The target is the small subunit of an archaeal replication factor C, or possibly one domain of it: MIELALSRKFVEARKKLHQLMISYGMSGEDVLIQMYRTIDSLQLSEREKVAVMDKIGEYNFRLVEGANELIQIEALLAQFLLIK

The starting design is a minibinder of 65 residues: SSGLSKPAKEYIKKRILKNIETNYKSYIEAKEIFKKYGGPESVEFIKKLFEKSLKENLELLKELD

In silico complex, binder last:
């Protein structure tokens, strides 16, 4: 999912997100945890990994405040387009 | 229904309004990025998500009146 967004295959990233949340029943928070766990496996510089973690943390805060999960996760994927 | 106290209704209204604000901020940020890098389909998708969320929140606010 992060790798797809970083490579600007956003339609595929959205389909994967939908699959995770709707078909597998993952919450937005579960999706963020999985993203966090996979950061080190990405072909990213240390600066880029820090930027990804910063955005994950920012959107996690928005989710804790009760914001709409689909909007926040989709917006987070958009933020990943800016990192590369 | 009169099942909620006035202070409880005011707290819930405040939370709903904050959710609308946060969702709008995230929607605008994503929309601007998608205009540059994501294409018109992604712009429309995030717009529909926000519109659905806003409609649901406005209905909840009406029920608290």
């Amino acid at each position: 999912m992060i790798e797809l967004a970083l490579s600007r295959k956003f339609v595929e990233a959205r389909k994967k997100l939908h699959q995770l949340m709707i078909s597998y029943g993952m919450s937005g928070e579960d999706v963020l945890i999985q993203m966090y766990r996979t950061i080190d496996s990405l072909q990213l510089s240390e600066r880029e990994k820090v930027a990804v973690m910063d955005k994950i943390g920012e959107y996690n805060f928005r989710l804790v405040e009760g914001a709409n999960e689909l909007i926040q996760i989709e917006a987070l994927l958009a933020q990943f387009l800016l990192i590369k | 229904s009169s099942g909620l106290s006035k202070p409880a209704k005011e707290y819930i209204k405040k939370r709903i309004l904050k959710n609308i604000e946060t969702n709008y901020k995230s929607y605008i940020e994503a929309k601007e990025i998608f205009k540059k890098y994501g294409g018109p389909e992604s712009v429309e998708f995030i717009k529909k998500l926000f519109e659905k969320s806003l409609k649901e929140n406005l209905e909840l606010l009406k029920e608290l009146d």

The site is mostly helical. Target residues F10, L70, I71, A75, A78, L81 and L82 offer a nonpolar surface, accompanied by polar groups that include Y59, R62 and Q72, and also R14 and E74. The binder meets this site with two helices, the first carrying most of the polar contacts. Structures and outcomes alike are computed: a model's prediction of the interface, not an assay, decides each verdict. Each variant is made from the baseline, the best design so far, and compared with it.

## K18→L

In this model, K18→L appears to leave the binder no better or worse at binding the target. The lysine, in helix 1, forms a salt bridge with target E65, which leucine only grazes. The charge pair seems to contribute little, as is common when water competes for both partners. The baseline stays.

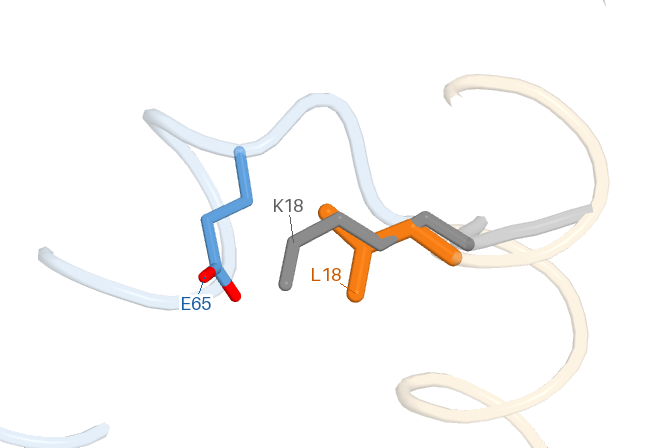
K18→L beside target E65, with the old side chain in gray, the new one in orange and the target residue in blue. Throughout, dashed lines are the polar contacts of just the one model drawn; the description keeps to bonds found in a majority of the models.

## N23→Y

By the model's reckoning, the N23→Y variant is a much weaker binder than the baseline. From helix 1, asparagine fits against target A67, N68 and I71, and hydrogen-bonds to Q72 and the backbone of N68. With tyrosine, the binder cannot be placed reliably, so its new contacts are unknown. The ring is probably too large for this close polar fit, and asparagine is kept.

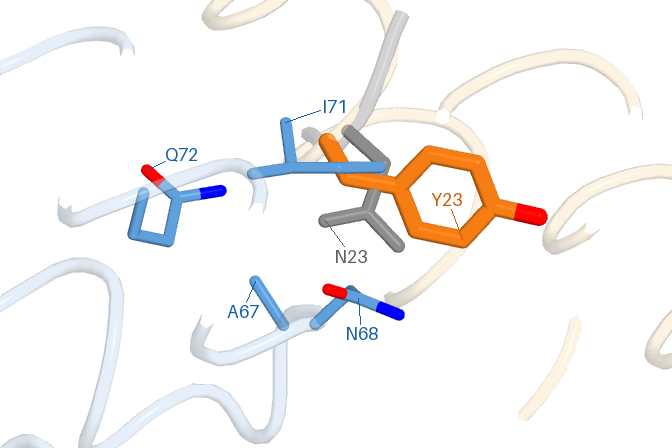
N23→Y with target A67, N68, I71 and Q72.

## E29→R

E29→R likely disfavors complex formation in the model. The glutamate in helix 1 makes a hydrogen bond to target Y59 and a salt bridge with target R62. The variant yields no dependable structure of the complex, but reversing the charge would plausibly turn attraction to R62 into repulsion. The replacement is dropped.

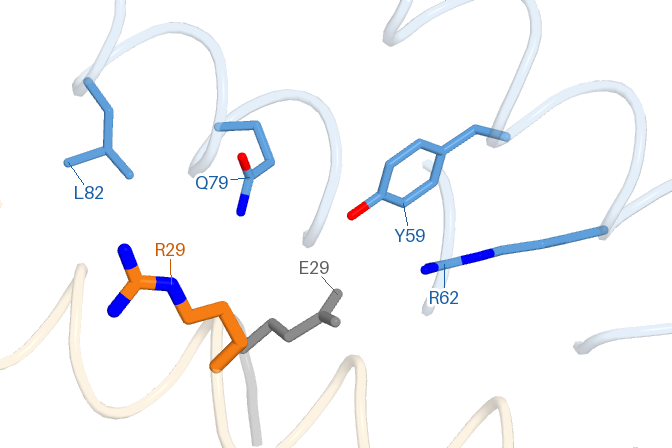
E29→R with target Y59, R62, Q79 and L82.

## F34→L

F34→L appears beneficial to predicted binding. Phenylalanine, in helix 1, lies against target F10, E74, A78 and L81, whereas leucine touches only F10 and A78. In helix 2, binder E41 gains a salt bridge with target R14 and binder L49 reaches target E74, while binder I46 leaves target I71. The smaller nonpolar side chain may let the helices settle more comfortably, despite touching less of the target itself. This variant becomes the baseline.

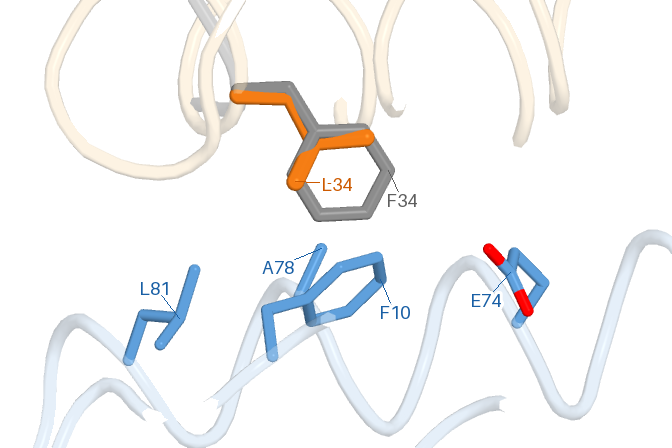
F34→L with target F10, E74, A78 and L81.

## S26→D

Against the target, S26→D is predicted to make for a far worse binder. Serine, in helix 1, hydrogen-bonds to target R62 and Q72. Aspartate might seem a natural partner for the arginine, yet the model finds no convincing way to dock the variant. The space may suit a small neutral hydroxyl better than a carboxylate, which is larger and costly to strip of water. Serine stays.

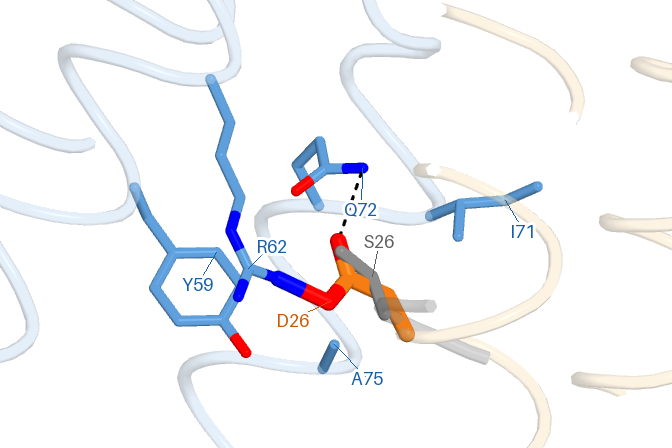
S26→D with target Y59, R62, I71, Q72 and A75.

## N23→Q

The short version for N23→Q: worse binding is expected. Glutamine still rests on target N68 and I71, but trades the hydrogen bonds to Q72 and the N68 backbone for a bond to the backbone of target G66. Binder N19 loses its own bond to that backbone, while binder R15 gains a bond to the backbone of target V64, among other shifts. An extra methylene apparently carries the amide away from its preferred partners, and the baseline stands.

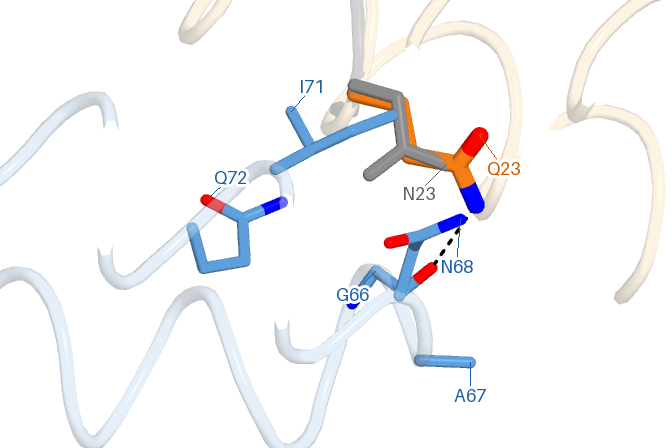
N23→Q with target G66, A67, N68, I71 and Q72.

## S42→M

In this model, S42→M appears to leave the binder much worse at binding the target. Serine, in helix 2, sits against target F10, and methionine extends that contact to V11 and R14. However, binder E41 loses its salt bridge with target R14, and binder I46 loses contact with target E74. The longer side chain may act as a wedge, making contacts at its neighbors' expense. It is not carried forward.

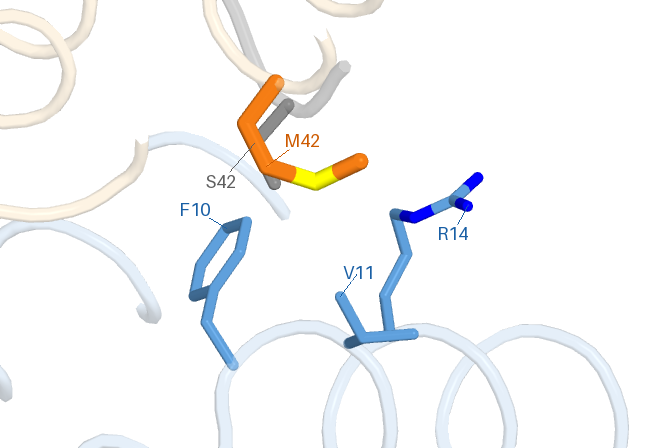
S42→M with target F10, V11 and R14.

## F50→P

By the model's reckoning, the F50→P variant is a weaker binder than the baseline. The ring in helix 2 leans on target I71, which proline scarcely reaches. The salt bridge from binder E41 to target R14 also disappears, and binder F45 gives up target E74 while gaining V11. Both lost packing and proline's tendency to disturb a helix could contribute. Phenylalanine is retained.

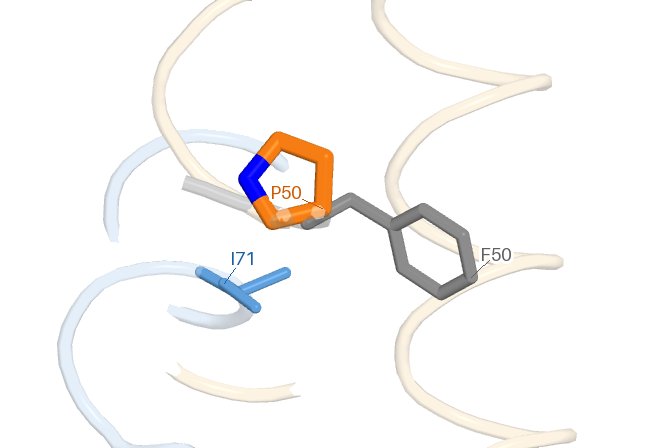
F50→P beside target I71.

## L34→D

L34→D is predicted to disfavor complex formation strongly. Leucine covers target F10 and A78, and with aspartate the model gives no trustworthy arrangement of the pair. A likely reason is that this nonpolar patch offers a carboxylate nothing in exchange for the water it must shed. Leucine stays.

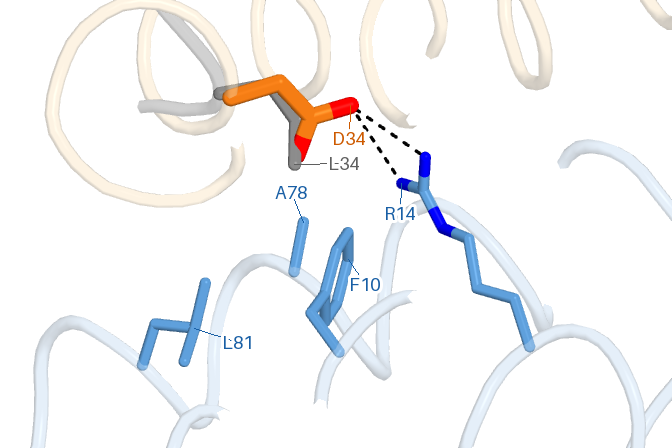
L34→D with target F10, R14, A78 and L81.

## Y37→L

Y37→L appears beneficial to binding in the model. Tyrosine, in helix 1, contacts target R8 and L82, while leucine settles against target L81. A compact aliphatic side chain may fit this leucine-rich surface better, although the contacts alone do not show why the exchange pays. The replacement joins F34→L in the baseline.

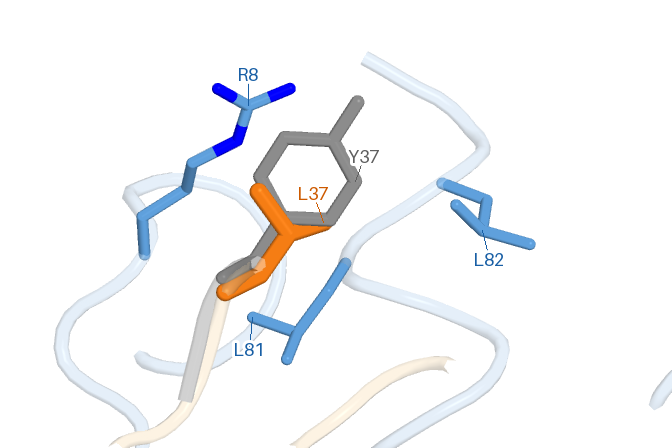
Y37→L with target R8, L81 and L82.

## F45→H

Against the target, F45→H makes for a better predicted binder. In helix 2, phenylalanine lies against target R14 and E74, both charged. Histidine keeps the contact with R14 and forms a hydrogen bond to E74. A ring with polar nitrogens seems better matched to these neighbors, enough to outweigh any cost of binder L49 losing touch with target I71. The baseline now carries F34→L, Y37→L and F45→H.

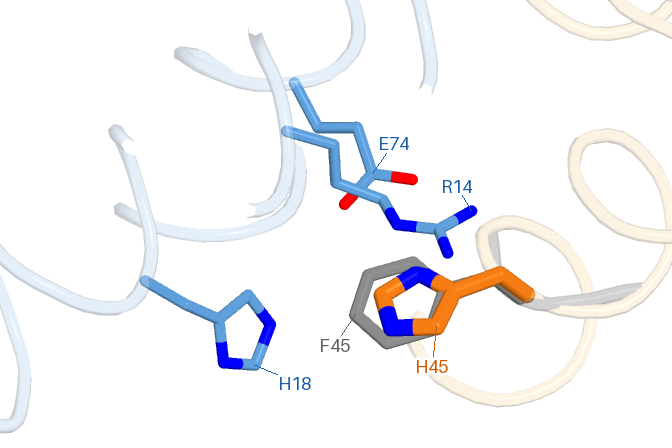
F45→H with target R14, H18 and E74.

## E21→K

The short version for E21→K: likely no change in predicted binding. Neither side chain at this helix 1 position makes a lasting contact with the target, which may be why a charge reversal is tolerated. Elsewhere, binder K18 regains a salt bridge with target E65 that has lapsed in the baseline, and binder I46 loses contact with target A75. The variant is not adopted.

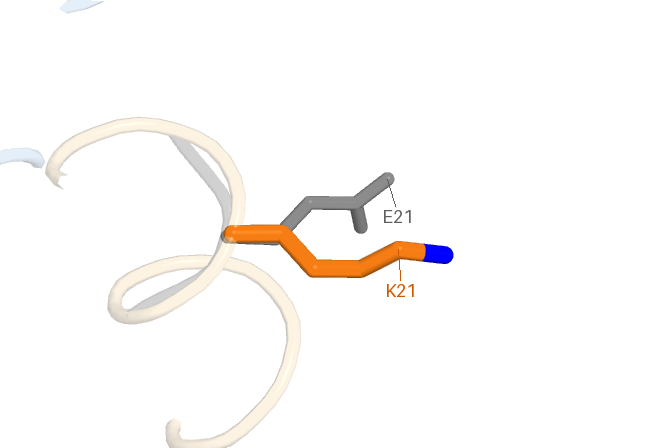
E21→K, with no target residue near enough to be drawn.

## L17→I

In this model, L17→I appears to leave binding about where it is. Neither leucine nor isoleucine consistently touches the target from this part of helix 1. Exchanging these similar side chains presumably does little to the binding face, and the baseline is unchanged.

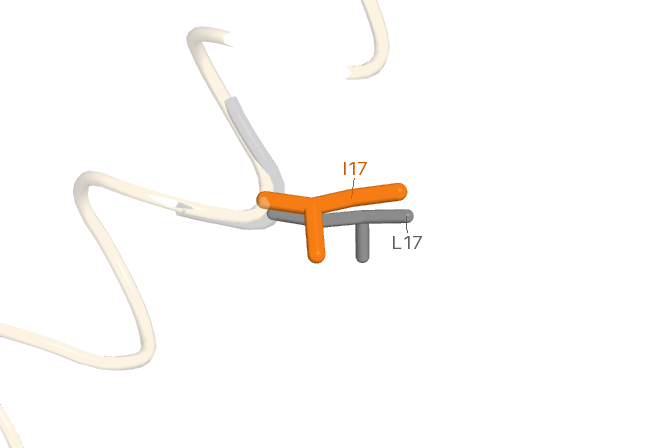
L17→I, with no target residue within drawing range.

## K18→R

By the model's reckoning, the K18→R variant is about as good a binder as the baseline. Here lysine only brushes target E65, whereas arginine forms a salt bridge with it, and binder L49 again meets target I71. Making this bridge seems to matter as little as losing it does in K18→L. Lysine remains.

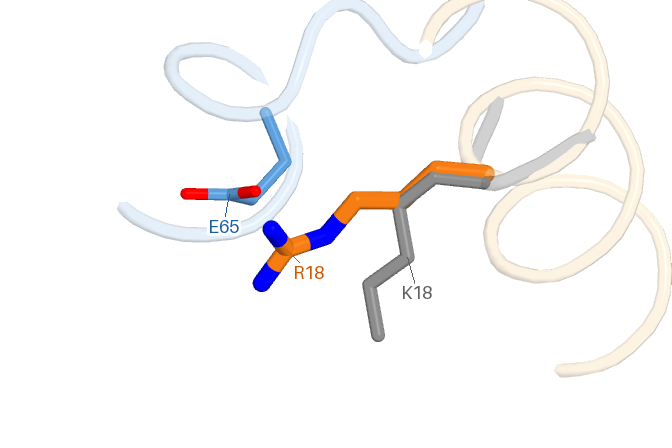
K18→R beside target E65.

## S26→E

S26→E likely disfavors complex formation, and the predicted loss is large. It removes the hydroxyl that bonds to target R62 and Q72, and the variant's position on the target is left uncertain. Glutamate's longer reach does not rescue the acidic group. Together with S26→D, this suggests that added bulk, charge or both are unwelcome here, even beside an arginine. Serine is kept.

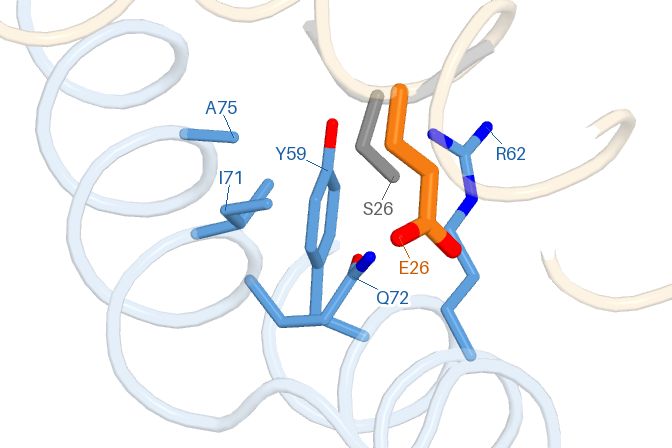
S26→E, with the variant laid onto the baseline's pose, among target Y59, R62, I71, Q72 and A75.

## L34→K

L34→K appears highly detrimental to predicted binding. Lysine keeps leucine's contact with target F10, loses A78 and forms a salt bridge with target E74, against which binder H45 now also presses. The new charge pair apparently cannot repay the cost of bringing a charge into a largely nonpolar contact. Charges of either sign fare badly at this position, and leucine stays.

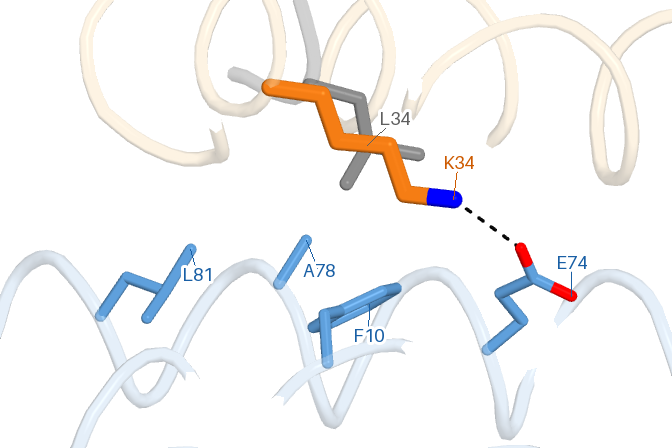
L34→K with target F10, E74, A78 and L81.

## L49→Y

Against the target, L49→Y is expected to make for a worse binder. Both side chains reach from helix 2 to target L70, so the contacts do not explain the decline. Tyrosine's greater bulk or its hydroxyl may carry a cost with no new partner to offset it. The replacement is dropped.

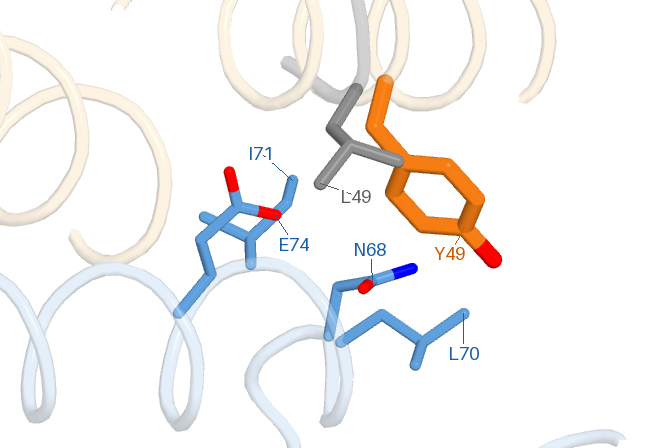
L49→Y with target N68, L70, I71 and E74.

## N23→P

The short version for N23→P: much worse binding is predicted. Proline preserves the packing against target N68 and I71 but cannot supply the hydrogen bond to Q72, and it may also distort helix 1. Renewed contacts from binder K18 to target E65 and from binder L49 to target I71 do not compensate. As with tyrosine and glutamine, the result suggests that asparagine's particular size and hydrogen-bonding geometry matter. The baseline stands.

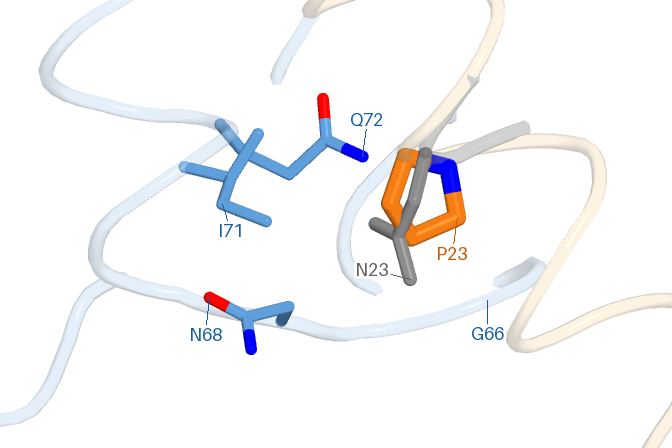
N23→P with target G66, N68, I71 and Q72.

## The resulting design and its site

The best design carries F34→L, Y37→L and F45→H: SSGLSKPAKEYIKKRILKNIETNYKSYIEAKEILKKLGGPESVEHIKKLFEKSLKENLELLKELD

It is predicted to bind far better than the starting design, and its interface is modelled with confidence.

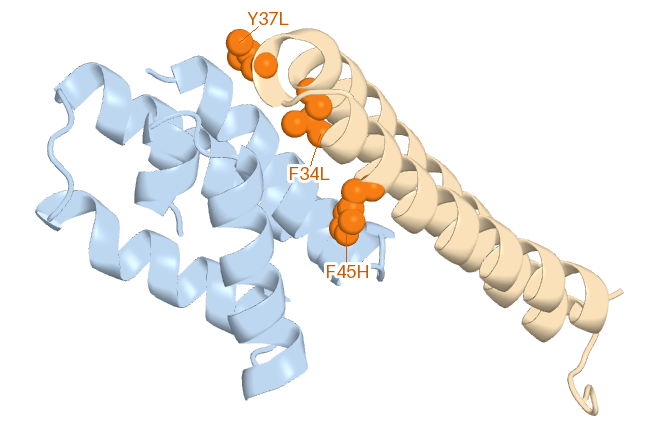
The whole final complex, with the target in pale blue, the binder in pale orange and the side chains changed by F34→L, Y37→L and F45→H as orange spheres.

The predictions favor a closely fitted polar group on binder helix 1. Asparagine at 23 bonds to target Q72 while resting on N68 and I71, serine at 26 bonds to target R62 and Q72, and glutamate at 29 pairs with target R62. Every replacement tried at these positions lowers predicted binding.

Farther along that helix, they favor aliphatic side chains. Binder A30 meets target A75, and binder I33 meets target A78, Q79, L81 and L82, though neither position is varied here. Leucine is preferred to the original aromatic residue both at 34, against target F10 and A78, and at 37, which touches target R8 as well as L81 in the final model.

On helix 2, the favored arrangement is a small residue at 42 against target F10, histidine at 45 to lie along target R14 and bond to E74, leucine at 49 on target L70, and phenylalanine at 50 on target I71. Binder E41 pairs with target R14, but its contribution is not tested on its own. Binder positions 17, 18 and 21 are indifferent to the replacements tried.

The predictions argue against larger side chains at binder positions 23, 42 and 49, acidic ones at 26, a positive charge at 29, either charge at 34, and proline at 23 or 50. Across these variants, a side chain's fit in size and polarity is a better guide to predicted binding than the gain of a contact or a salt bridge.